Changes to a minibinder against a glyoxalase-related protein

The target was a glyoxalase-related protein domain-containing protein, and the sequence used may represent one domain of it. The site considered here lay mostly in loops, with a small contribution from a strand.

Target sequence: MTTYLPIDELKAQAKRLRQAMETRGSAISHSAALELVAQQHGVRDWNTLSALATKPNADPITALSVGSHVRGRYLNQPFTGKVLALAETGGGLHKITIHFDEPVDVVTFESFSAFRQRINAQVDTNGVSPRKTSNGRPHLALDI

Starting binder, 64 residues: GRRVLFDYEVVEISESEAKGYPKVTEKFFKDLVLFAKWLKDNNIDEAWGVKVNGKYYLIYKIEQ

Structure prediction before any mutation:
Amino acid sequence: MTTYLPIDELKAQAKRLRQAMETRGSAISHSAALELVAQQHGVRDWNTLSALATKPNADPITALSVGSHVRGRYLNQPFTGKVLALAETGGGLHKITIHFDEPVDVVTFESFSAFRQRINAQVDTNGVSPRKTSNGRPHLALDI
Amino acid sequence: GRRVLFDYEVVEISESEAKGYPKVTEKFFKDLVLFAKWLKDNNIDEAWGVKVNGKYYLIYKIEQ
Repeated sequence: MTTYLPIDELKAQAKRLRQAMETRGSAISHSAALELVAQQHGVRDWNTLSALATKPNADPITALSVGSHVRGRYLNQPFTGKVLALAETGGGLHKITIHFDEPVDVVTFESFSAFRQRINAQVDTNGVSPRKTSNGRPHLALDI
Repeated sequence: GRRVLFDYEVVEISESEAKGYPKVTEKFFKDLVLFAKWLKDNNIDEAWGVKVNGKYYLIYKIEQ
């Protein structure tokens, strides 16, 4: 398992290394410090390390496709299910259709049950619906 | 008939028409009023098919 620090922390490591070398009378360039940090992390060069450090990428939703198995909350009820449709709709939004592995009872009062097994929603790039309950809870939030 | 509950209209429909909508299991007619309140509180726009005393109804948001 390889977990890389954010790029800002890696750059901070290079700065601290450069300062330490300068204090000891061995000035090195900024680029040399970056390359040493890359070697310290077990990668060949800074371009490689910096590419790894930009992960995860900005758009978690792009990891999903039709057929992906997902989990999350719908109207605050946990679910697991399969993506049946996914399409960009503009403005950073995606229309998603999910078929839950098991029907989910979305109503919590005892005299009434309302089961859903297939839903359609819009989600942002983090898998969170802009549609919300009156108290501000997103209708859909994917664990991505 | 036709009935308005909060932001929603309730209309009697046939059983075959009701099959095309998400279903709601209910025991009492007054629970339909609670369901409509729940829909409003959660900003639900989707239409629902409801069976009450052997009859089928569609509940849907009134457009405005």

Structures and outcomes alike were computed: a prediction, not an assay, decided each comparison. A script chose the changes, and each trial applied them to the best design so far, the incumbent. Residues belong to the binder unless marked as the target's. The starting design could not be placed reliably on the target.

Trial 1 was T25→P/I44→L, and predicted binding suffered. Neither design had a dependable pose, so contacts could not explain the result. Proline removes a backbone NH and may have disturbed strand 3, but its effect could not be separated from that of the loop change at 44.

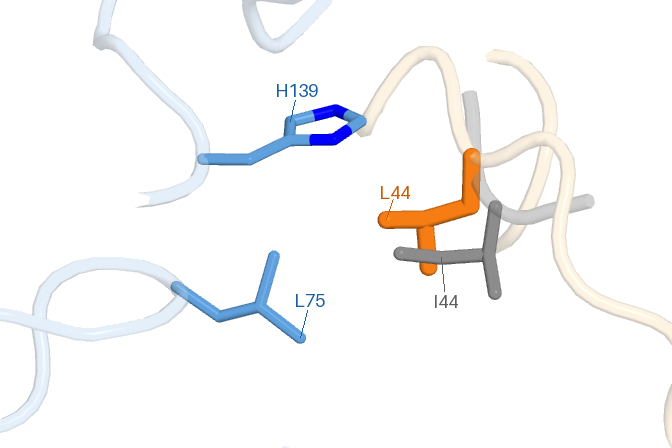
I44→L near target L75 and H139, with the old side chain gray, the new one orange and target residues blue. Dashes in these pictures mark polar contacts in a single prediction; the description keeps to bonds found in a majority of the models.

Trial 2 was L34→D/I44→V, and modelled binding strength seemed lower than for the incumbent. A charge replaced a hydrophobic side chain in helix 1, and loop residue 44 became smaller. The binder's placement remained uncertain, leaving no contacts to interpret.

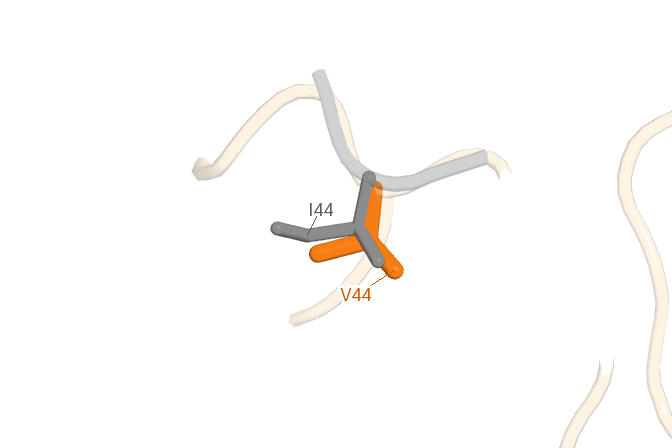
I44→V, with the old binder laid onto the new pose and no target residue near enough to draw.

Trial 3 was V24→I/F35→V/N43→S. Put simply, this binder was predicted to stick less tightly. The changes enlarged a strand 3 residue, removed an aromatic ring from helix 1 and shortened a polar loop residue. Again no trustworthy pose offered an explanation, and the starting design stayed the incumbent.

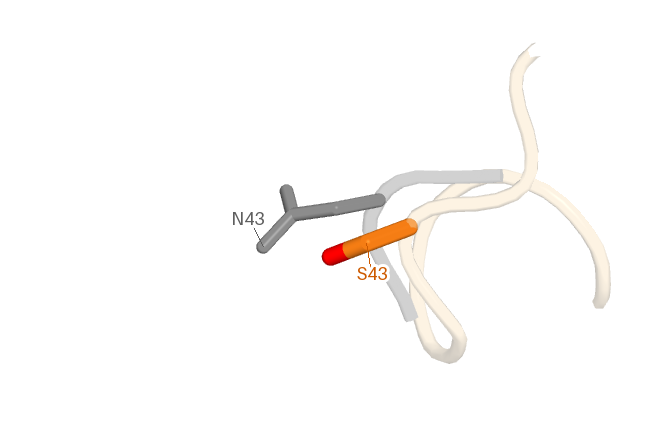
N43→S, with the old binder laid onto the new pose and no target residue within drawing range.

Trial 4 was K23→I/E26→M. With these changes, the binder was expected to bind far more avidly, and a credible pose appeared. Both had exchanged a charged side chain on strand 3 for a hydrophobic one. M26 rested against target F112, while I23 had no consistent target contact. A flexible, nonpolar methionine plausibly suited the phenyl ring better than glutamate had, although neither change was tested alone. Both were carried forward in the new incumbent.

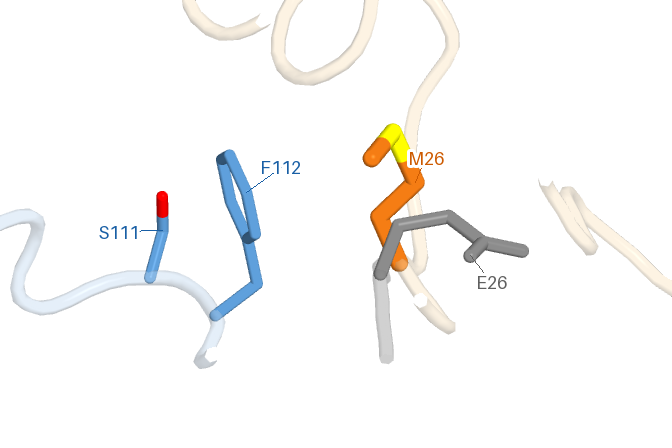
E26→M beside target S111 and F112.

Trial 5 was L34→M/F35→Y/I44→F, and computed affinity was much lower than the incumbent's. In helix 1, L34 had lain against target F109 and F35 against target V107 and F112, while loop residue I44 had met target L75. The variant had no reliable pose. All the replacements were largely hydrophobic, which suggested that this surface needed particular shapes as well as nonpolar character.

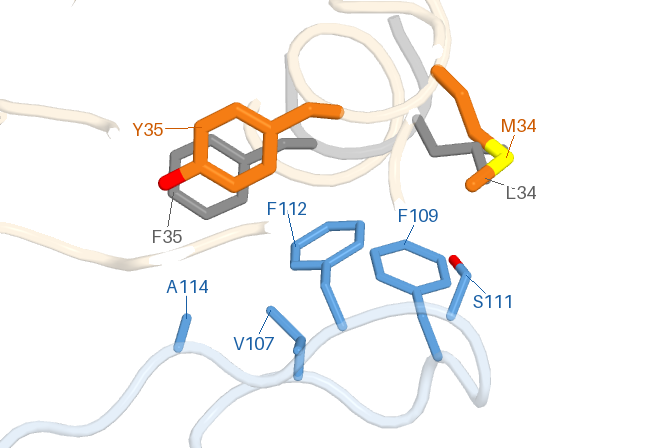
L34→M/F35→Y laid onto the earlier pose, with target V107, F109, S111, F112 and A114.

Trial 6 was F35→T/N42→D, and predicted binding suffered badly. The binder could no longer be placed with confidence. Threonine was probably too small and polar to replace the F35 ring against target V107 and F112. N42, at the end of helix 1, had touched target T133 and hydrogen-bonded through its backbone to target H139, so a new charge there may also have cost something.

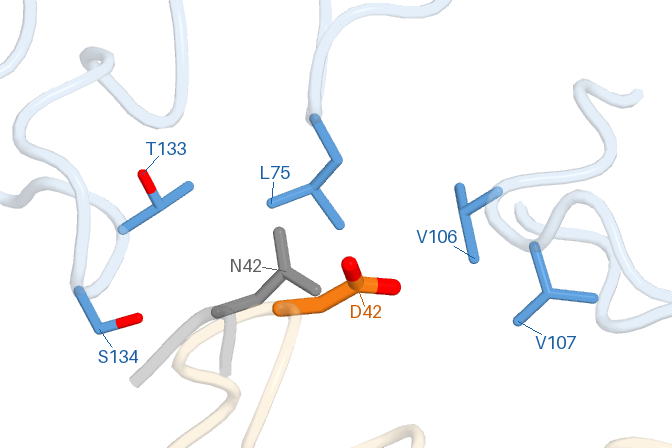
N42→D laid onto the earlier pose, with target L75, V106, V107, T133 and S134.

Trial 7 was D41→N/I44→P, and modelled binding strength fell far below the incumbent's. In helix 1, N41 kept the backbone hydrogen bonds that D41 had made to target S134. P44 gave up the contact with target L75 and only grazed target H139, and neighbouring N43 lost its hydrogen bond to the backbone of target K132. Proline may have bent the loop out of a useful shape.

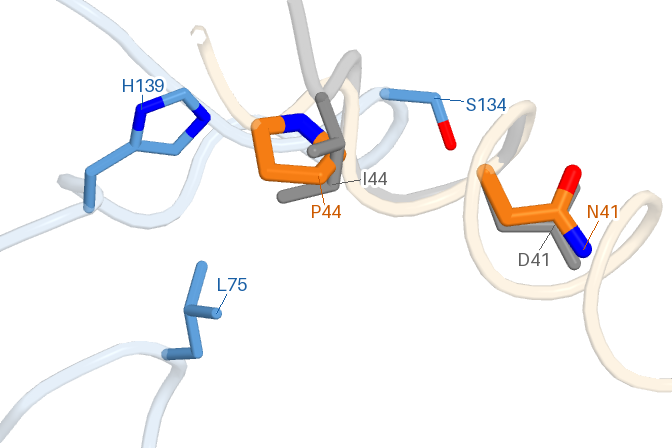
D41→N/I44→P with target L75, S134 and H139.

Trial 8 was A18→F/K19→E/F29→E, and the binder was predicted to stick more tightly. Neither loop positions 18 and 19 nor helix position 29 had a steady target contact, before or after. Elsewhere, the N43 backbone gained a hydrogen bond to target R131. The effect may have been indirect, since contacts at the changed positions did not explain it. All three changes were carried forward in the new incumbent.

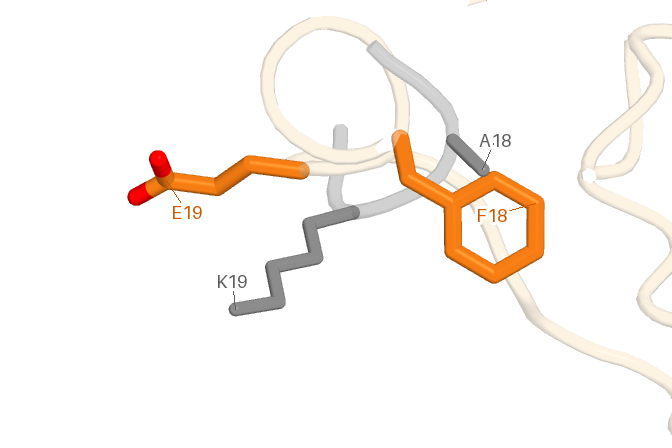
A18→F/K19→E, with no target residue close enough to draw.

Trial 9 was D31→A/D41→N/I44→L. With these changes, the binder was expected to bind far less avidly. In helix 1, A31 still touched target F112 but could not make aspartate's hydrogen bond to target S111. N41 kept its backbone bonds to target S134, and L44 still met target L75. Elsewhere, L34 parted from target F109, F35 from target V107, and the K40 backbone from target S134, suggesting that the helix had shifted.

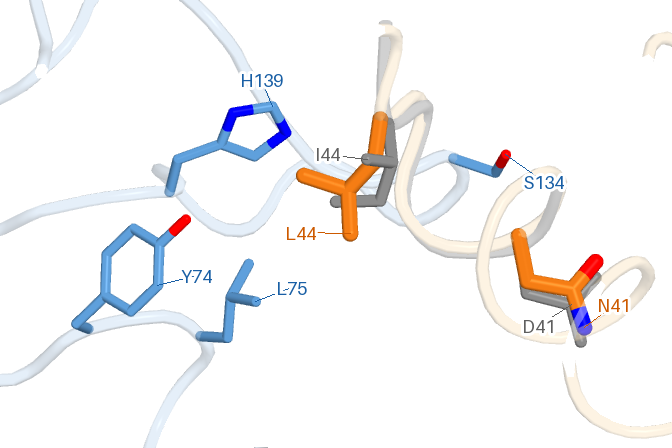
D41→N/I44→L with target Y74, L75, S134 and H139.

Trial 10 was I23→M/M26→K/D31→I, and computed affinity came out much lower than the incumbent's. No dependable pose remained. I23 had only brushed target F115, but M26 and D31 had both leaned on target F112. Putting a lysine charge beside that ring and removing the group that bonded to target S111 were both plausible causes.

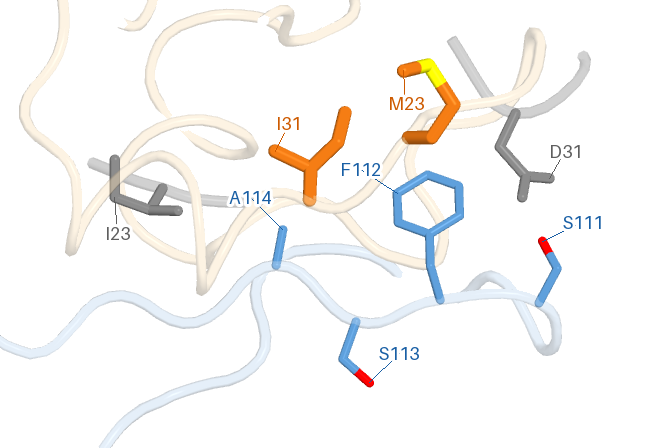
I23→M/D31→I laid onto the earlier pose, with target S111, F112, S113 and A114.

Trial 11 was K40→L/N42→I/N43→Q, and predicted binding suffered heavily. Near the end of helix 1, L40 lost the backbone hydrogen bond to target S134, while I42 kept the old contacts and added one with target L75. Q43 retained the backbone bond to target R131 but merely rested against target T133 and S134, without asparagine's hydrogen bonds to target K132 and S134. Extra packing apparently could not make up for well-placed polar contacts.

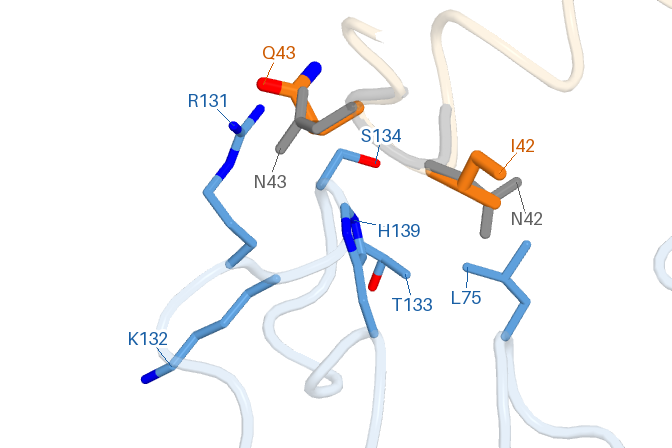
N42→I/N43→Q with target L75, R131, K132, T133, S134 and H139.

Trial 12 was M26→Y/N42→E, and modelled binding strength seemed far lower than for the incumbent. The pose became uncertain. A rigid tyrosine may have fitted target F112 less well than methionine, and glutamate brought length and charge to a position that had touched target T133. As in trial 6, the acid at 42 came with another change, so its share was unclear.

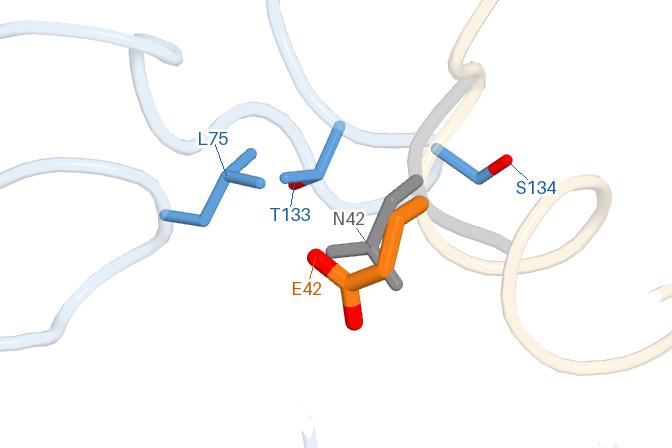
N42→E laid onto the earlier pose, with target L75, T133 and S134.

Trial 13 was M26→K/W38→V. Put simply, the binder was predicted to stick much less tightly, and it lost its defined placement. From helix 1, W38 had spanned target L75, V106, V107 and F109, a hydrophobic patch that valine was presumably too small to cover. Lysine also displaced the methionine that had met target F112, so the loss could not be assigned to position 38 alone.

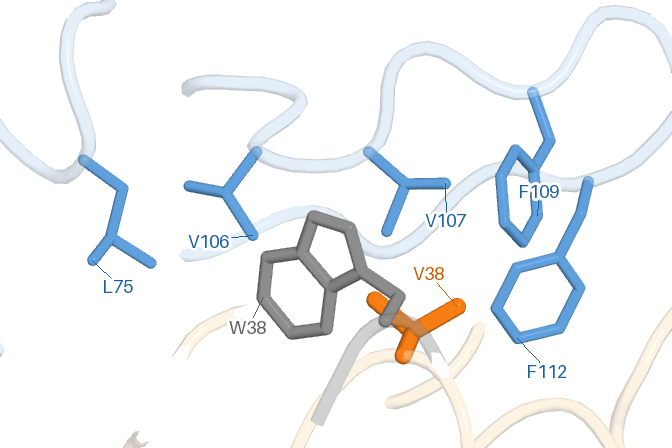
W38→V with target L75, V106, V107, F109 and F112.

Trial 14 was T25→S/E29→D/D31→V. With these changes, far less avid binding was expected, and no reliable pose emerged. T25 had only skimmed target F112 and S113, and E29 had no lasting target contact. That made D31 the likeliest source of the loss, since valine cannot reproduce its hydrogen bond to target S111 and tends to sit poorly in helices.

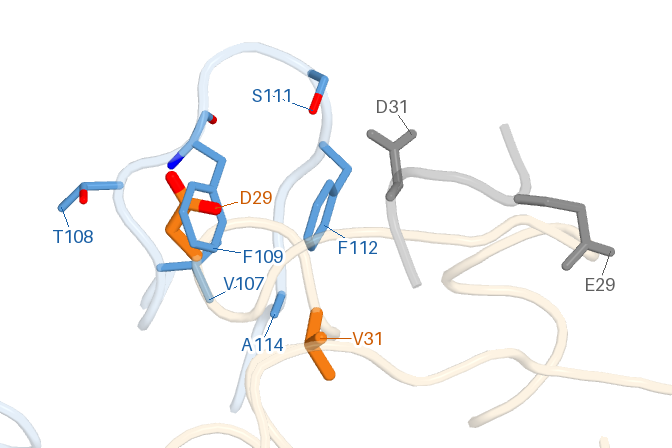
E29→D/D31→V laid onto the earlier pose, with target V107, T108, F109, S111, F112 and A114.

Trial 15 was D31→S/E46→Q, and computed affinity was much lower than the incumbent's. S31 stayed against target F112 but, despite its hydroxyl, made no hydrogen bond to target S111. Loop residue E46 had formed a salt bridge with target R116, which neutral Q46 hardly reached. Polarity alone seemed insufficient to replace a carboxylate at one or both positions.

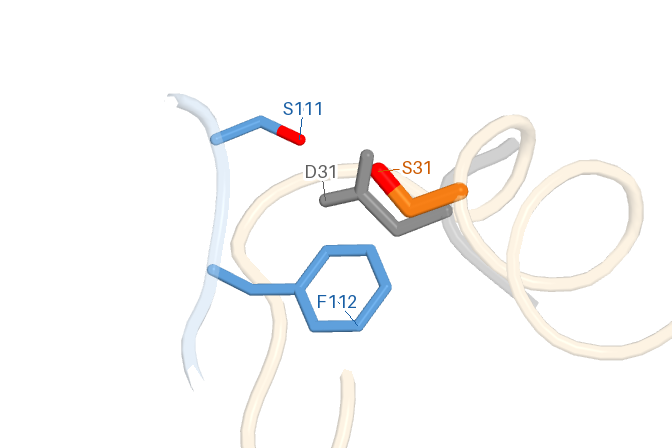
D31→S beside target S111 and F112.

Trial 16 was F35→Y/W48→A, and predicted binding suffered greatly. Y35 kept contact with target F112 but lost target V107. On strand 4, W48 had covered target V106, A114 and R116, whereas alanine made no steady contact. P22 also left target R116, E46 moved its salt bridge from target R116 to target R131, and N43 gained a hydrogen bond to the backbone of target T133. Removing the indole may have let this side of the interface rearrange.

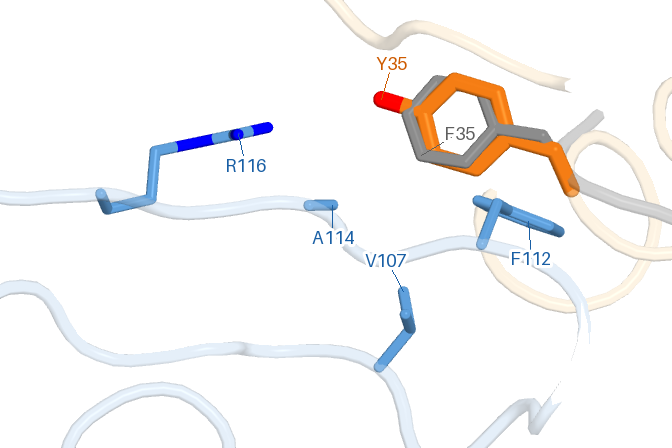
F35→Y with target V107, F112, A114 and R116.

Trial 17 was D31→P/D41→S/D45→G, and modelled binding strength dropped far below the incumbent's. The variant could not be positioned reliably. Proline removed the group that bonded to target S111 and may have distorted helix 1, while glycine removed the loop charge that had paired with target R131. D41 had bonded to target S134 through its backbone, so its replacement was perhaps less important.

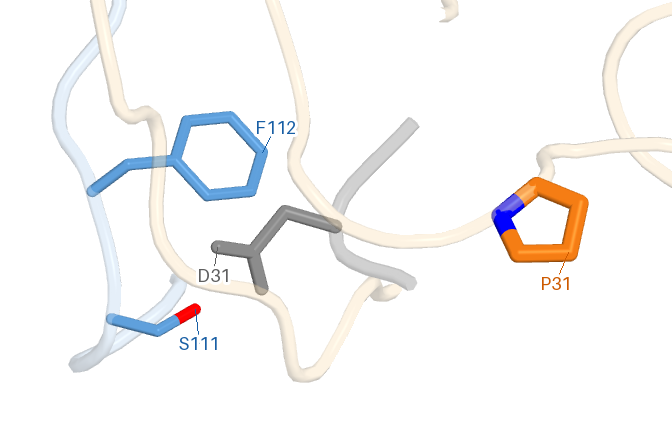
D31→P laid onto the earlier pose, with target S111 and F112.

Trial 18 was D31→V/F35→I, and the binder was predicted to stick far less tightly. Its pose was unresolved. Both original residues had touched target F112, with D31 also bonding to target S111 and F35 reaching target V107. The β-branched replacements offered neither a carboxylate nor a flat ring, and may also have weakened the helix.

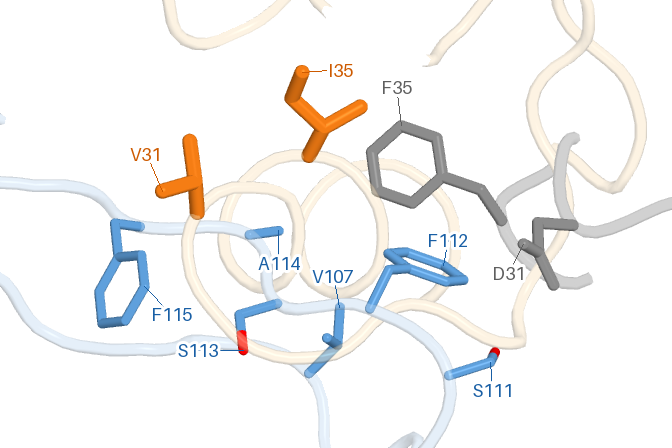
D31→V/F35→I laid onto the earlier pose, with target V107, S111, F112, S113, A114 and F115.

Trial 19 was P22→E/E46→Y/W48→Q. With these changes, the binder was expected to bind much less avidly. Loop residue E22 stayed against target R116 and added a salt bridge to it, while Y46 lost its own bridge and only grazed target Y74. Q48 hydrogen-bonded to target R116 in place of tryptophan's broad packing. N43 gained contacts with target T133 and S134, but K40 lost its bond to target S134 and I44 left target L75. The new polar links apparently did not compensate for what was removed.

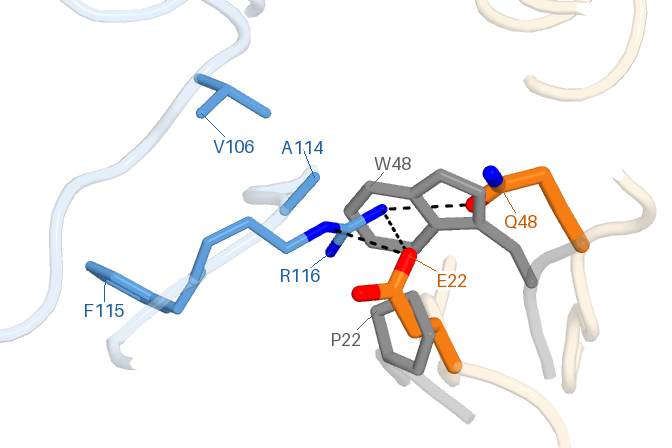
P22→E/W48→Q with target V106, A114, F115 and R116.

The best design overall was the trial 8 variant, which carried A18→F/K19→E/K23→I/E26→M/F29→E. It was predicted to bind far better than the start, with a confidently modelled interface.

Final sequence: GRRVLFDYEVVEISESEFEGYPIVTMKFEKDLVLFAKWLKDNNIDEAWGVKVNGKYYLIYKIEQ

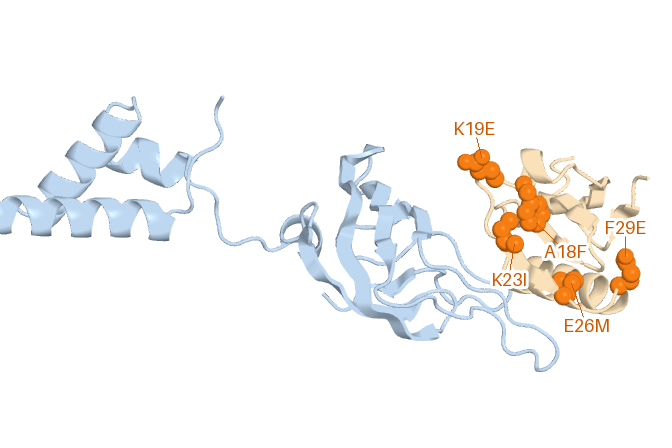
The whole final complex, with the target pale blue, the binder pale orange and side chains that differ from the start as orange spheres.

The predictions favored a binder that covered the target's hydrophobic loop residues with closely fitting side chains. On strand 3, V24 and a flexible, nonpolar M26 met target F112. In helix 1, aliphatic L34 met target F109, aromatic F35 met target V107 and F112, and the large W38 spanned target L75, V106, V107 and F109. I44 lay against target L75, and another broad ring, W48, covered target V106, A114 and R116.

Around that patch, the predictions favored specific polar partners: D31 for target S111, acidic D45 for target R131, and acidic E46, with P22 packed nearby, for target R116. Residues 40 to 43 held the target's R131 to S134 loop and H139, largely through backbone hydrogen bonds and the short amide of N43.

The predictions disfavored variants that shrank either tryptophan, replaced D31, F35 or I44, put lysine or tyrosine at 26 or an acid at 42, neutralized 45 or 46, or traded the hydrogen bonds at the helix end for packing. Because every trial combined changes, these preferences remained inferences about the individual positions.